# Designing a minibinder against an RNA 2',3'-cyclic phosphodiesterase

How can a small protein grip a site that mixes positive charge with greasy rings? On this RNA 2',3'-cyclic phosphodiesterase from Fervidibacillus, arginines, lysines and histidines lie among phenylalanines. A binder must cover the rings while replacing the water it strips from polar groups with partners of its own.

Target sequence: MESKHHYFLATKLPDEAKQFLHDWVEKYARTLPFQRWVHKEDYHITLAFFGFVEKNQLLKTAEMIRMQTDDISSFELTFKGLGIFGPNRTPRIFWANVFPSDPLFTLQKRMYHLCKRIGYELDSKPFRPHITLARKWNSRKDFSWNIEREIRTEEGMPFTFPVNEIVLYETHFQRTPKYKAYEIFPLNGY

Starting binder, 64 residues: MLSPENREFVEEARKALKELVDSNGGIDWQDAFYFLVDFVEDNPGRYKFSYEEVYDLFLLILNE

Predicted complex (target, then binder):
Amino acid sequence: MESKHHYFLATKLPDEAKQFLHDWVEKYARTLPFQRWVHKEDYHITLAFFGFVEKNQLLKTAEMIRMQTDDISSFELTFKGLGIFGPNRTPRIFWANVFPSDPLFTLQKRMYHLCKRIGYELDSKPFRPHITLARKWNSRKDFSWNIEREIRTEEGMPFTFPVNEIVLYETHFQRTPKYKAYEIFPLNGY
Amino acid sequence: MLSPENREFVEEARKALKELVDSNGGIDWQDAFYFLVDFVEDNPGRYKFSYEEVYDLFLLILNE
């Protein structure tokens, strides 16, 4: 039996965007007592989560995605702000998001339907694009918003970045960074 | 594979995961699974789960 890894499909954030978000978090948010902070190389927006995947299905999945991405154009995203999931007083997930993006939702919908046709059982909840920054509030004091919530450059400007690739990531639970690119799928663009 | 102690831990994990999923309009499966991994890793003295066992538990909870 081959190694057992989890797989998921995600947008790849370019190095500039990862570095910008990392620096922003270090300056404004890192003192928040979350137990687990995500490594900058692991920042991503998940399109589809597969869990464990049989090797033959993994090969088929990669082939089918490769065929589809020839027709999908590159686009841009802009960081918007911060949010939480879980109880407001003890949040479980601390995340960054992006301004609404029709190309991103179209990409996710196409990948979702493709992967359903391949045979995956997928999360049917509405797509809520986000980049996880940290997990598990670790303080007896309740969480409160006492930091800047909008993600801006030092000059006060929005940060916009290209999405040129999606990636089929392999999860290595014992590593930091945790995600290894199994295959990278360039989008069609300039 | 569920002893009384494991059954109690599983119920604690189920309750915590359900509370998370039910709040703020839900949470996606990847975030939910990693919460469960964190929950198990934060309780190493209770029961030692492999990542396969945690994933099986996650699927069990999802299919309720």
């Amino acid at each position: 039996m081959e190694s057992k890894h989890h797989y998921f499909l995600a947008t790849k954030l370019p190095d500039e965007a990862k570095q910008f978000l990392h620096d922003w978090v270090e300056k404004y948010a890192r003192t928040l007592p979350f137990q687990r902070w995500v490594h900058k190389e692991d920042y991503h927006i998940t399109l589809a989560f597969f869990g464990f995947v049989e090797k033959n299905q993994l090969l088929k999945t990669a082939e089918m995605i490769r065929m589809q991405t020839d027709d999908i154009s590159s686009f841009e995203l802009t960081f918007k702000g911060l949010g939480i999931f879980g109880p407001n007083r003890t949040p479980r997930i601390f995340w960054a998001n992006v301004f609404p993006s029709d190309p991103l939702f179209t990409l996710q919908k196409r990948m979702y339907h493709l992967c359903k046709r391949i045979g995956y059982e997928l999360d049917s909840k509405p797509f809520r694009p986000h980049i996880t920054l940290a997990r598990k509030w670790n303080s007896r004091k309740d969480f409160s918003w006492n930091i800047e919530r909008e993600i801006r450059t030092e000059e006060g400007m929005p940060f916009t970045f290209p999405v040129n690739e999606i990636v089929l990531y392999e999860t290595h639970f014992q590593r930091t960074p945790k995600y290894k690119a199994y295959e990278i799928f360039p989008l069609n663009g300039y | 594979m569920l002893s009384p102690e494991n059954r109690e831990f599983v119920e604690e994990a189920r309750k915590a995961l359900k509370e998370l999923v039910d709040s703020n309009g839900g949470i996606d499966w990847q975030d939910a699974f990693y919460f469960l991994v964190d929950f198990v890793e934060d309780n190493p003295g209770r029961y030692k789960f492999s990542y396969e066992e945690v994933y099986d538990l996650f699927l069990l909870i999802l299919n309720e």

All structures and binding outcomes here were predicted by computer, and none was measured in an assay. Each mutant was compared with its parent, the best design up to that point. Swaps always refer to the binder.

## Serine 23 to asparagine, aspartate 31 to tyrosine, tyrosine 34 to tryptophan

These swaps weakened predicted binding. Asn23, in a loop, left the target's Gly86. On helix 2, Tyr31 reached the target's Phe85 but lost aspartate's hydrogen bond to Thr132, while Trp34 lost tyrosine's to Thr171. Unsatisfied polar groups may explain the decline.

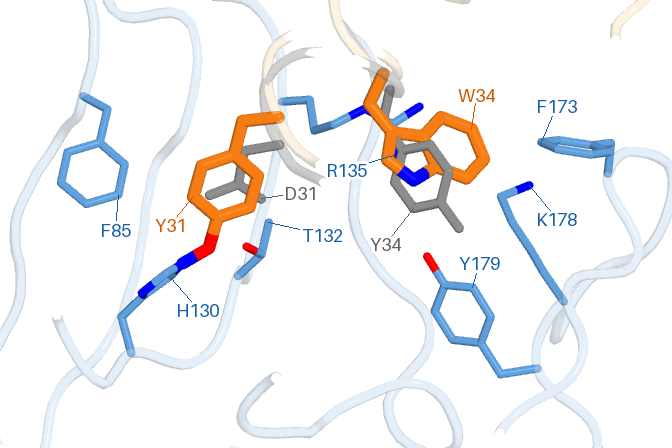
Tyrosine 34 to tryptophan and aspartate 31 to tyrosine near the target's His130, Thr132 and Arg135, with old side chains gray, new ones orange and target residues blue. Throughout, dashed lines are the polar contacts of just the one model drawn; the text follows the consensus of the predictions, so the two can differ.

## Leucine 20 to alanine, isoleucine 27 to valine, tyrosine 51 to glutamine

This trio was predicted to be detrimental to binding. Ala20, on helix 1, still met the target's Arg92, but the loop's Val27 lost Phe85, and Gln51, on helix 3, lost Gln174. Smaller side chains probably buried less surface.

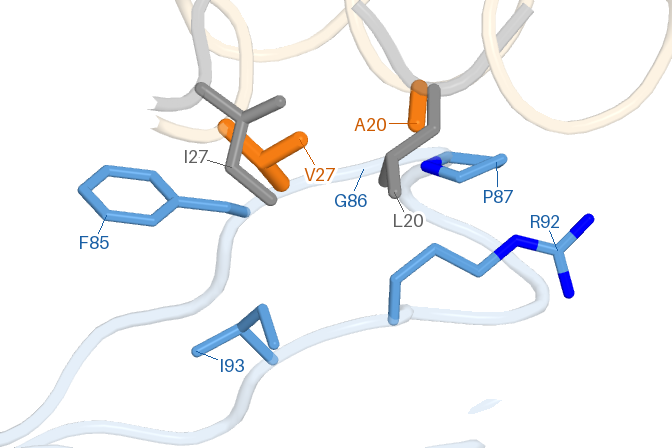
Isoleucine 27 to valine and leucine 20 to alanine near the target's Phe85 and Arg92.

## Leucine 20 to valine, aspartate 31 to glutamate, glutamate 52 to glutamine

With these swaps, we saw steady predicted binding. Val20 and Gln52 kept their target partners, Arg92 and Phe52. The longer Glu31 traded a hydrogen bond to the target's His130 for a salt bridge to Arg135, which the binder's Asp38 abandoned for Arg92. The exchanges apparently balanced.

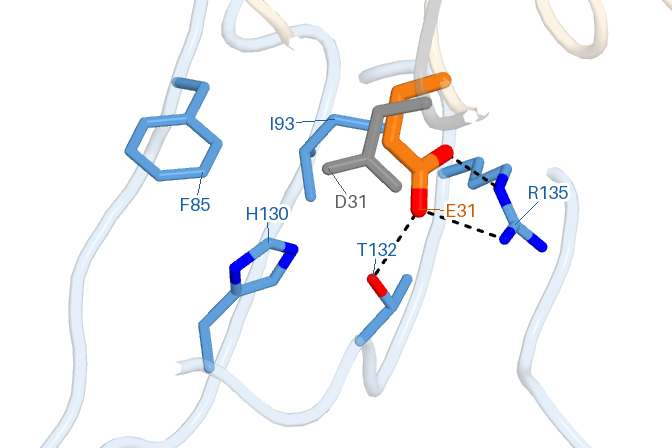
Aspartate 31 to glutamate near the target's His130, Thr132 and Arg135.

## Aspartate 28 to arginine, tyrosine 51 to isoleucine

The pair had essentially no effect on modelled binding. Where the loop's aspartate had only grazed the target, Arg28 hydrogen-bonded to the backbone of Lys125 and Pro126. That gain may have offset Ile51 losing the target's Gln174.

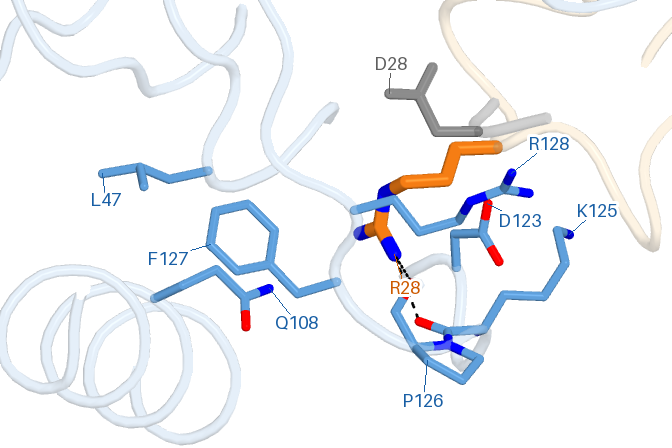
Aspartate 28 to arginine near the target's Asp123, Lys125 and Pro126.

## Leucine 20 to tryptophan, glutamine 30 to aspartate, glutamate 52 to tryptophan

This combination was predicted to be severely detrimental, and the binder could not be placed reliably. The parent's Gln30, on helix 2, had hydrogen-bonded to the target's His44 and Thr46. Aspartate may have been too short, or the tryptophans too bulky, but no dependable contacts remained to settle it.

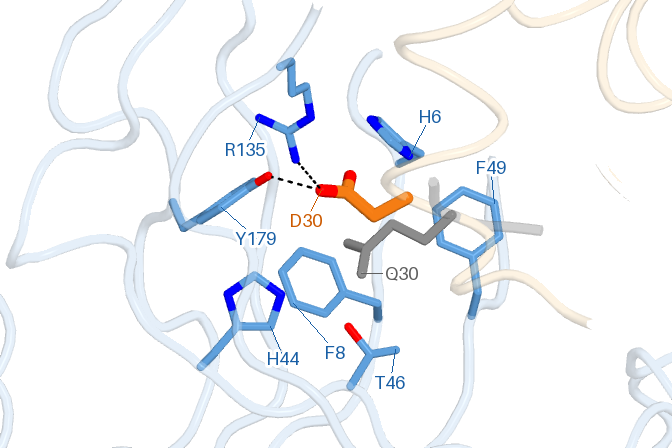
Glutamine 30 to aspartate near the target's His44, Thr46 and Phe49.

## Glutamate 19 to glutamine, aspartate 28 to glutamate, tyrosine 51 to arginine

Introducing these swaps gave looser predicted binding. Gln19 lost a faint contact with the target's Pro87, and Arg51 kept Phe173 but lost Gln174. Glu28 gained a salt bridge to the target's Arg128, so the contacts did not clearly explain the decline.

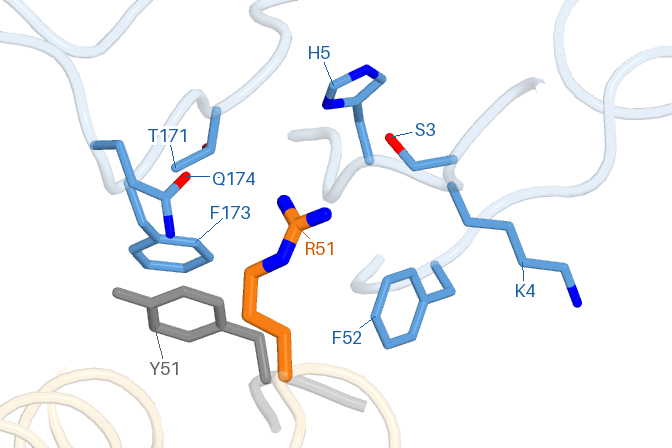
Tyrosine 51 to arginine near the target's Phe173 and Gln174.

## Leucine 20 to asparagine, glutamate 52 to methionine

These swaps weakened computed binding. Met52 stayed against the target's Phe52, but Asn20 merely brushed Arg92, where leucine had rested. A polar amide probably suited that spot less well, although the binder's Tyr51 also lost its hydrogen bond to the target's Gln174.

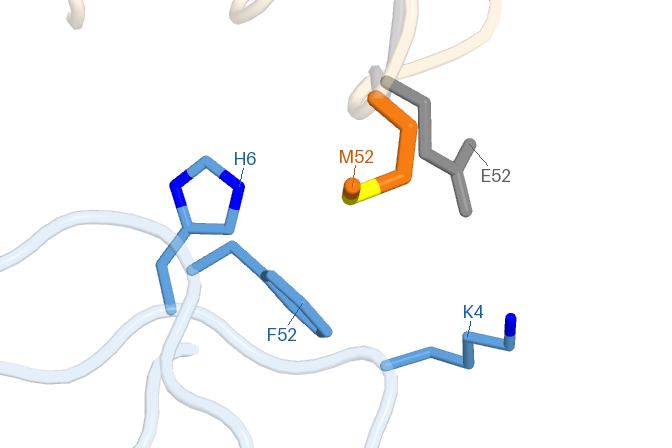
Glutamate 52 to methionine near the target's Phe52.

## Glutamine 30 to glutamate, glutamate 52 to phenylalanine

The pair was predicted to be neutral. Glu30, matching glutamine in length, preserved the hydrogen bonds to the target's His44 and Thr46, though it lost Phe8. The new ring at 52 spread onto the target's N-terminal residues, perhaps offsetting contacts lost elsewhere.

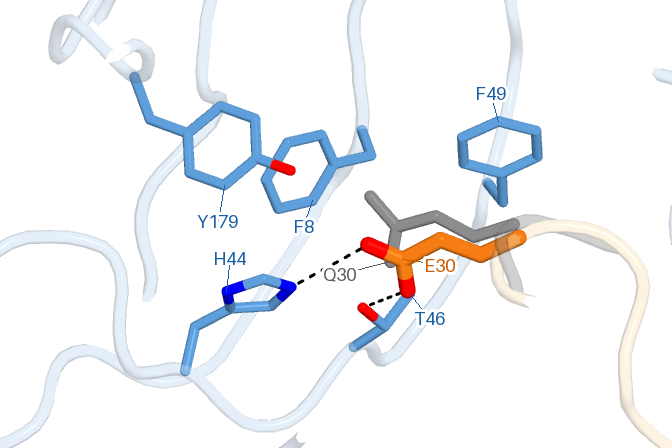
Glutamine 30 to glutamate near the target's Phe8, His44 and Thr46.

## Aspartate 42 to valine, glutamate 52 to phenylalanine

Here we saw looser predicted binding. Asp42, on helix 2, had formed salt bridges with the target's Arg36 and Lys136 and a hydrogen bond with Gln35. Valine only leaned on Gln35. Since phenylalanine 52 had appeared in a neutral mutant, the missing charge was the likelier cause.

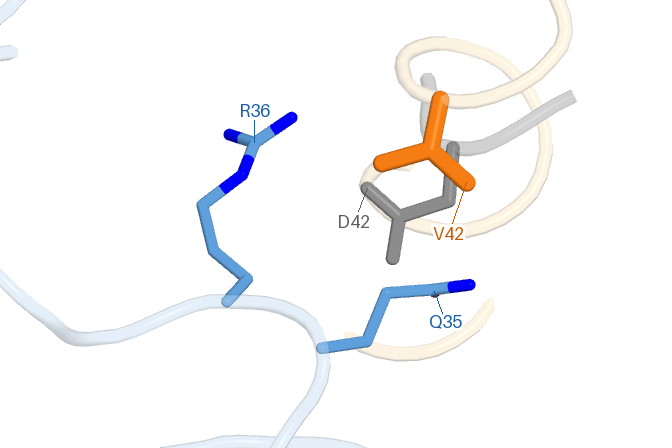
Aspartate 42 to valine near the target's Gln35 and Arg36, with the old binder laid onto the new pose.

## Tyrosine 34 to tryptophan, asparagine 63 to histidine

These swaps improved predicted binding, and the mutant became the parent. Trp34 lay against the target's Arg135, Thr171, Phe173 and Lys178, hydrogen-bonding to Tyr179 instead of Thr171. His63, on helix 3, hydrogen-bonded to the target's Glu121, where asparagine had lacked a lasting partner. A broad indole suits aromatic and cationic neighbors, but either swap could have supplied the gain.

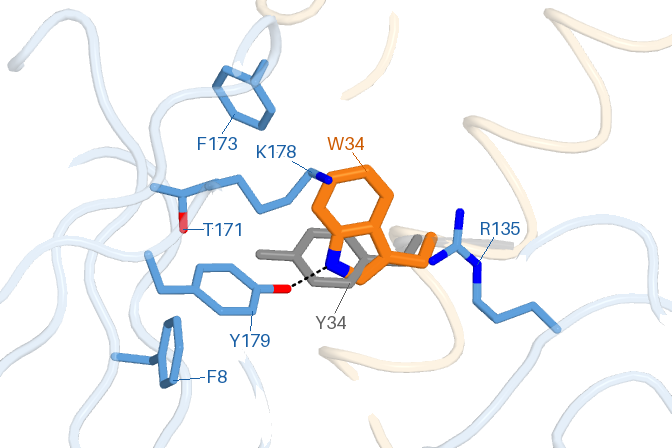
Tyrosine 34 to tryptophan near the target's Arg135, Phe173, Lys178 and Tyr179.

## Glycine 26 to serine, phenylalanine 33 to leucine, aspartate 38 to tryptophan

Applied to this parent, the trio was predicted to be highly detrimental. The loop's Ser26 still hydrogen-bonded to the target's Arg128. On helix 2, however, Leu33 lost the target's Phe173, and Trp38 touched Arg36 and Arg135 without aspartate's salt bridges. Both losses plausibly contributed.

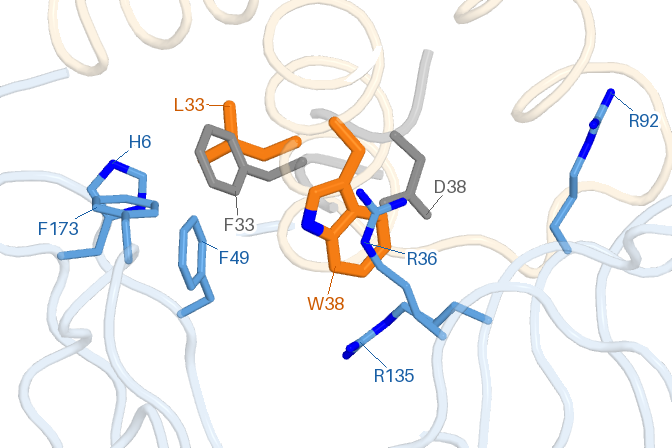
Phenylalanine 33 to leucine and aspartate 38 to tryptophan near the target's Arg36, Arg135 and Phe173.

## Tryptophan 29 to tyrosine, tyrosine 55 to glutamate

With these swaps, modelled binding held steady. Tyr29, on helix 2, exchanged the target's Glu121 for Phe49. Glu55, on helix 3, covered less of the target but hydrogen-bonded to His6. New hydrogen bonds from the binder's Asn24 may have compensated.

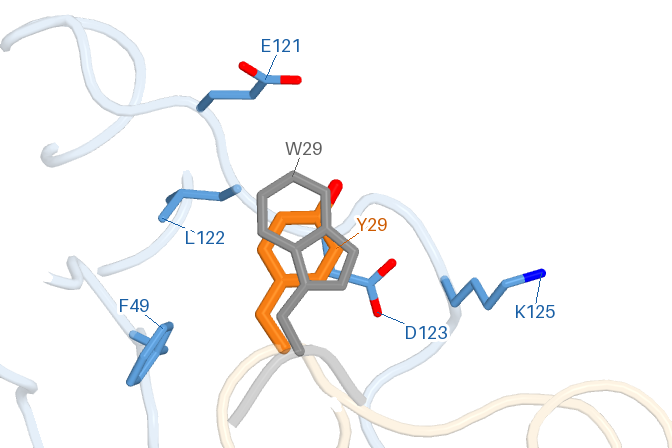
Tryptophan 29 to tyrosine near the target's Phe49, Glu121 and Leu122.

## Aspartate 28 to asparagine, tryptophan 34 to glutamate

The pair left predicted binding about unchanged. Asn28 remained marginal. Glu34 replaced the indole's broad contact with salt bridges to the target's Arg135 and Lys178, keeping the hydrogen bond to Tyr179. This patch apparently accepted either a ring or an acid.

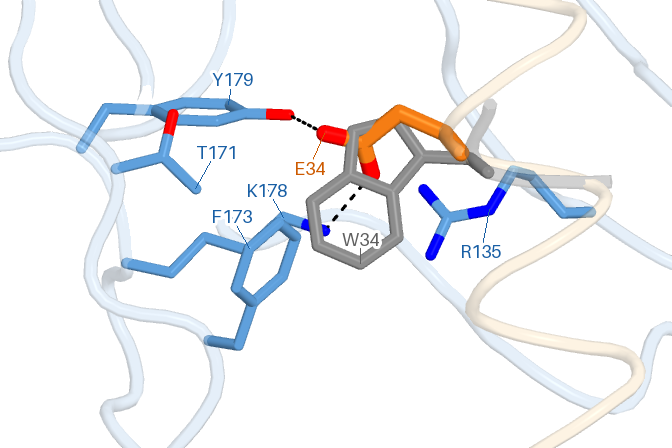
Tryptophan 34 to glutamate near the target's Arg135, Lys178 and Tyr179.

## Isoleucine 27 to leucine, phenylalanine 33 to tryptophan, proline 44 to glycine

These swaps were predicted to be beneficial, and all were carried into the next parent. Leu27 kept the target's Phe85, and Trp33 kept His6, Phe49 and Phe173. Position 44, on helix 2, had no lasting target contact before or after. A snugger fit was possible, but unchanged partners left the gain unexplained.

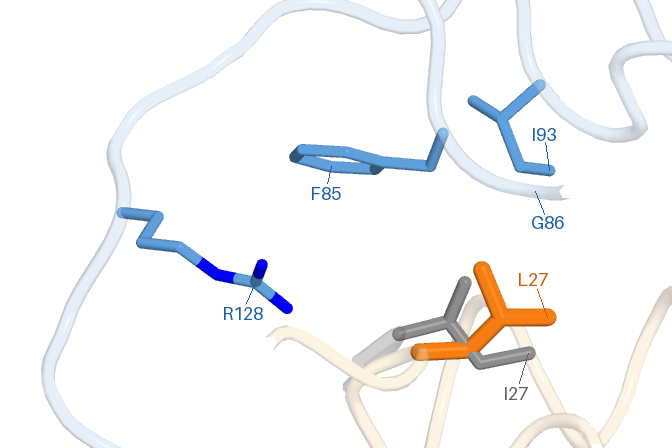
Isoleucine 27 to leucine near the target's Phe85 and Ile93.

## Aspartate 28 to asparagine, glutamate 52 to glutamine, tyrosine 55 to phenylalanine

Introducing this trio gave steady predicted binding. Both amides kept the contacts of the acids they replaced. Lacking a hydroxyl, Phe55 lost the hydrogen bond to the target's Phe50 backbone but gained contact with Phe49, apparently an even trade.

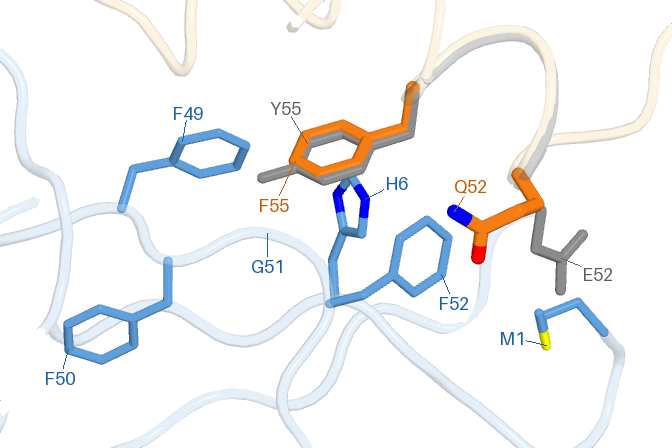
Tyrosine 55 to phenylalanine and glutamate 52 to glutamine near the target's Phe49, Phe50 and Phe52.

## Phenylalanine 39 to tyrosine, glutamate 52 to glutamine, leucine 59 to methionine

These swaps had no clear effect on computed binding. Position 39, on helix 2, still lacked a target partner, and Met59, on helix 3, just reached the target's Glu121. Gln52 stayed on the target's Phe52, a contact that seemed to need no charge.

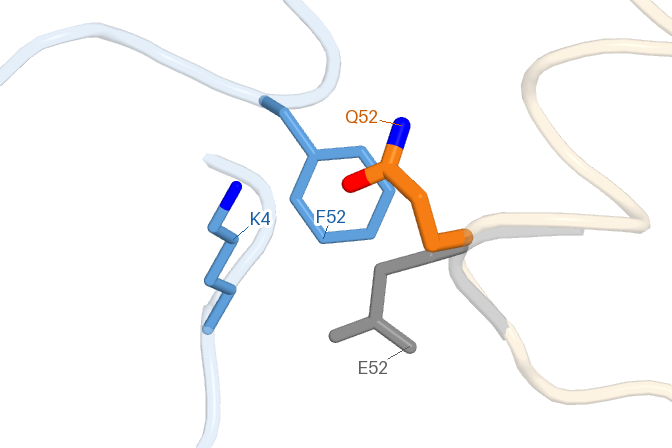
Glutamate 52 to glutamine near the target's Lys4 and Phe52.

## Aspartate 28 to asparagine, tyrosine 55 to phenylalanine

The pair was predicted to be neutral. Asn28 stayed peripheral, and Phe55 again traded the target's Phe50 backbone for Phe49. With Glu52 retained this time, the result suggested that glutamine 52 had not masked an effect earlier.

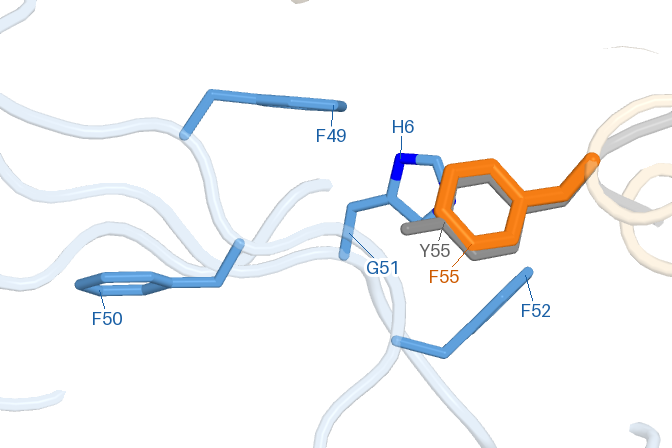
Tyrosine 55 to phenylalanine near the target's Phe49 and Phe50.

## Tryptophan 34 to phenylalanine, aspartate 42 to tyrosine

With these swaps, we saw much looser predicted binding. Phe34 could not hydrogen-bond to the target's Tyr179. Tyr42 only skimmed the target's Gln35, forfeiting the salt bridges to Arg36 and Lys136, while the binder's Asp38 lost its bridge to Arg135. The combined polar losses probably explained the drop.

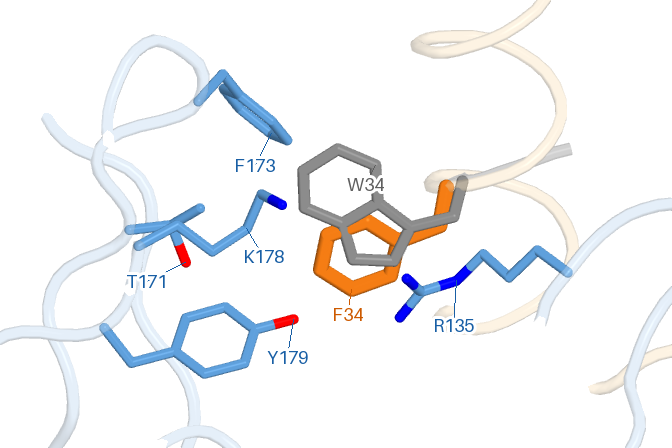
Tryptophan 34 to phenylalanine near the target's Arg135, Phe173 and Tyr179.

## What this target wants from a binder

The best design carried five swaps: isoleucine 27 to leucine, phenylalanine 33 to tryptophan, tyrosine 34 to tryptophan, proline 44 to glycine and asparagine 63 to histidine. Its interface was modelled confidently, and it was predicted to bind better than the starting design.

Final sequence: MLSPENREFVEEARKALKELVDSNGGLDWQDAWWFLVDFVEDNGGRYKFSYEEVYDLFLLILHE

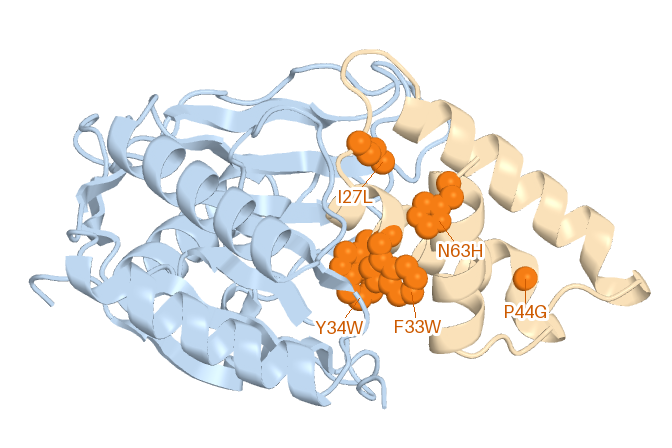
The whole final complex, with the target pale blue, the binder pale orange and side chains that differ from the start as orange spheres.

Helix 2 carried most of the interface. The predictions favored acids at binder positions 38 and 42, alongside Glu41, facing the target's Arg36, Arg135 and Lys136. Deeper in, they favored glutamine or glutamate at 30 for the target's His44 and Thr46, and aspartate or glutamate at 31. Position 33 suited a large aromatic among the target's His6, Phe49 and Phe173, while 34 suited a hydrogen-bonding ring or glutamate.

Around this core, the predictions favored leucine or valine at binder position 20, leucine or isoleucine at 27, and histidine at 63, facing the target's Glu121. Positions 28, 52 and 55 appeared tolerant.

They argued against removing the acids at 38 and 42, shortening 27 or 30, or leaving 34 unable to hydrogen-bond. Because every mutant combined swaps, these preferences remained inferences about individual positions.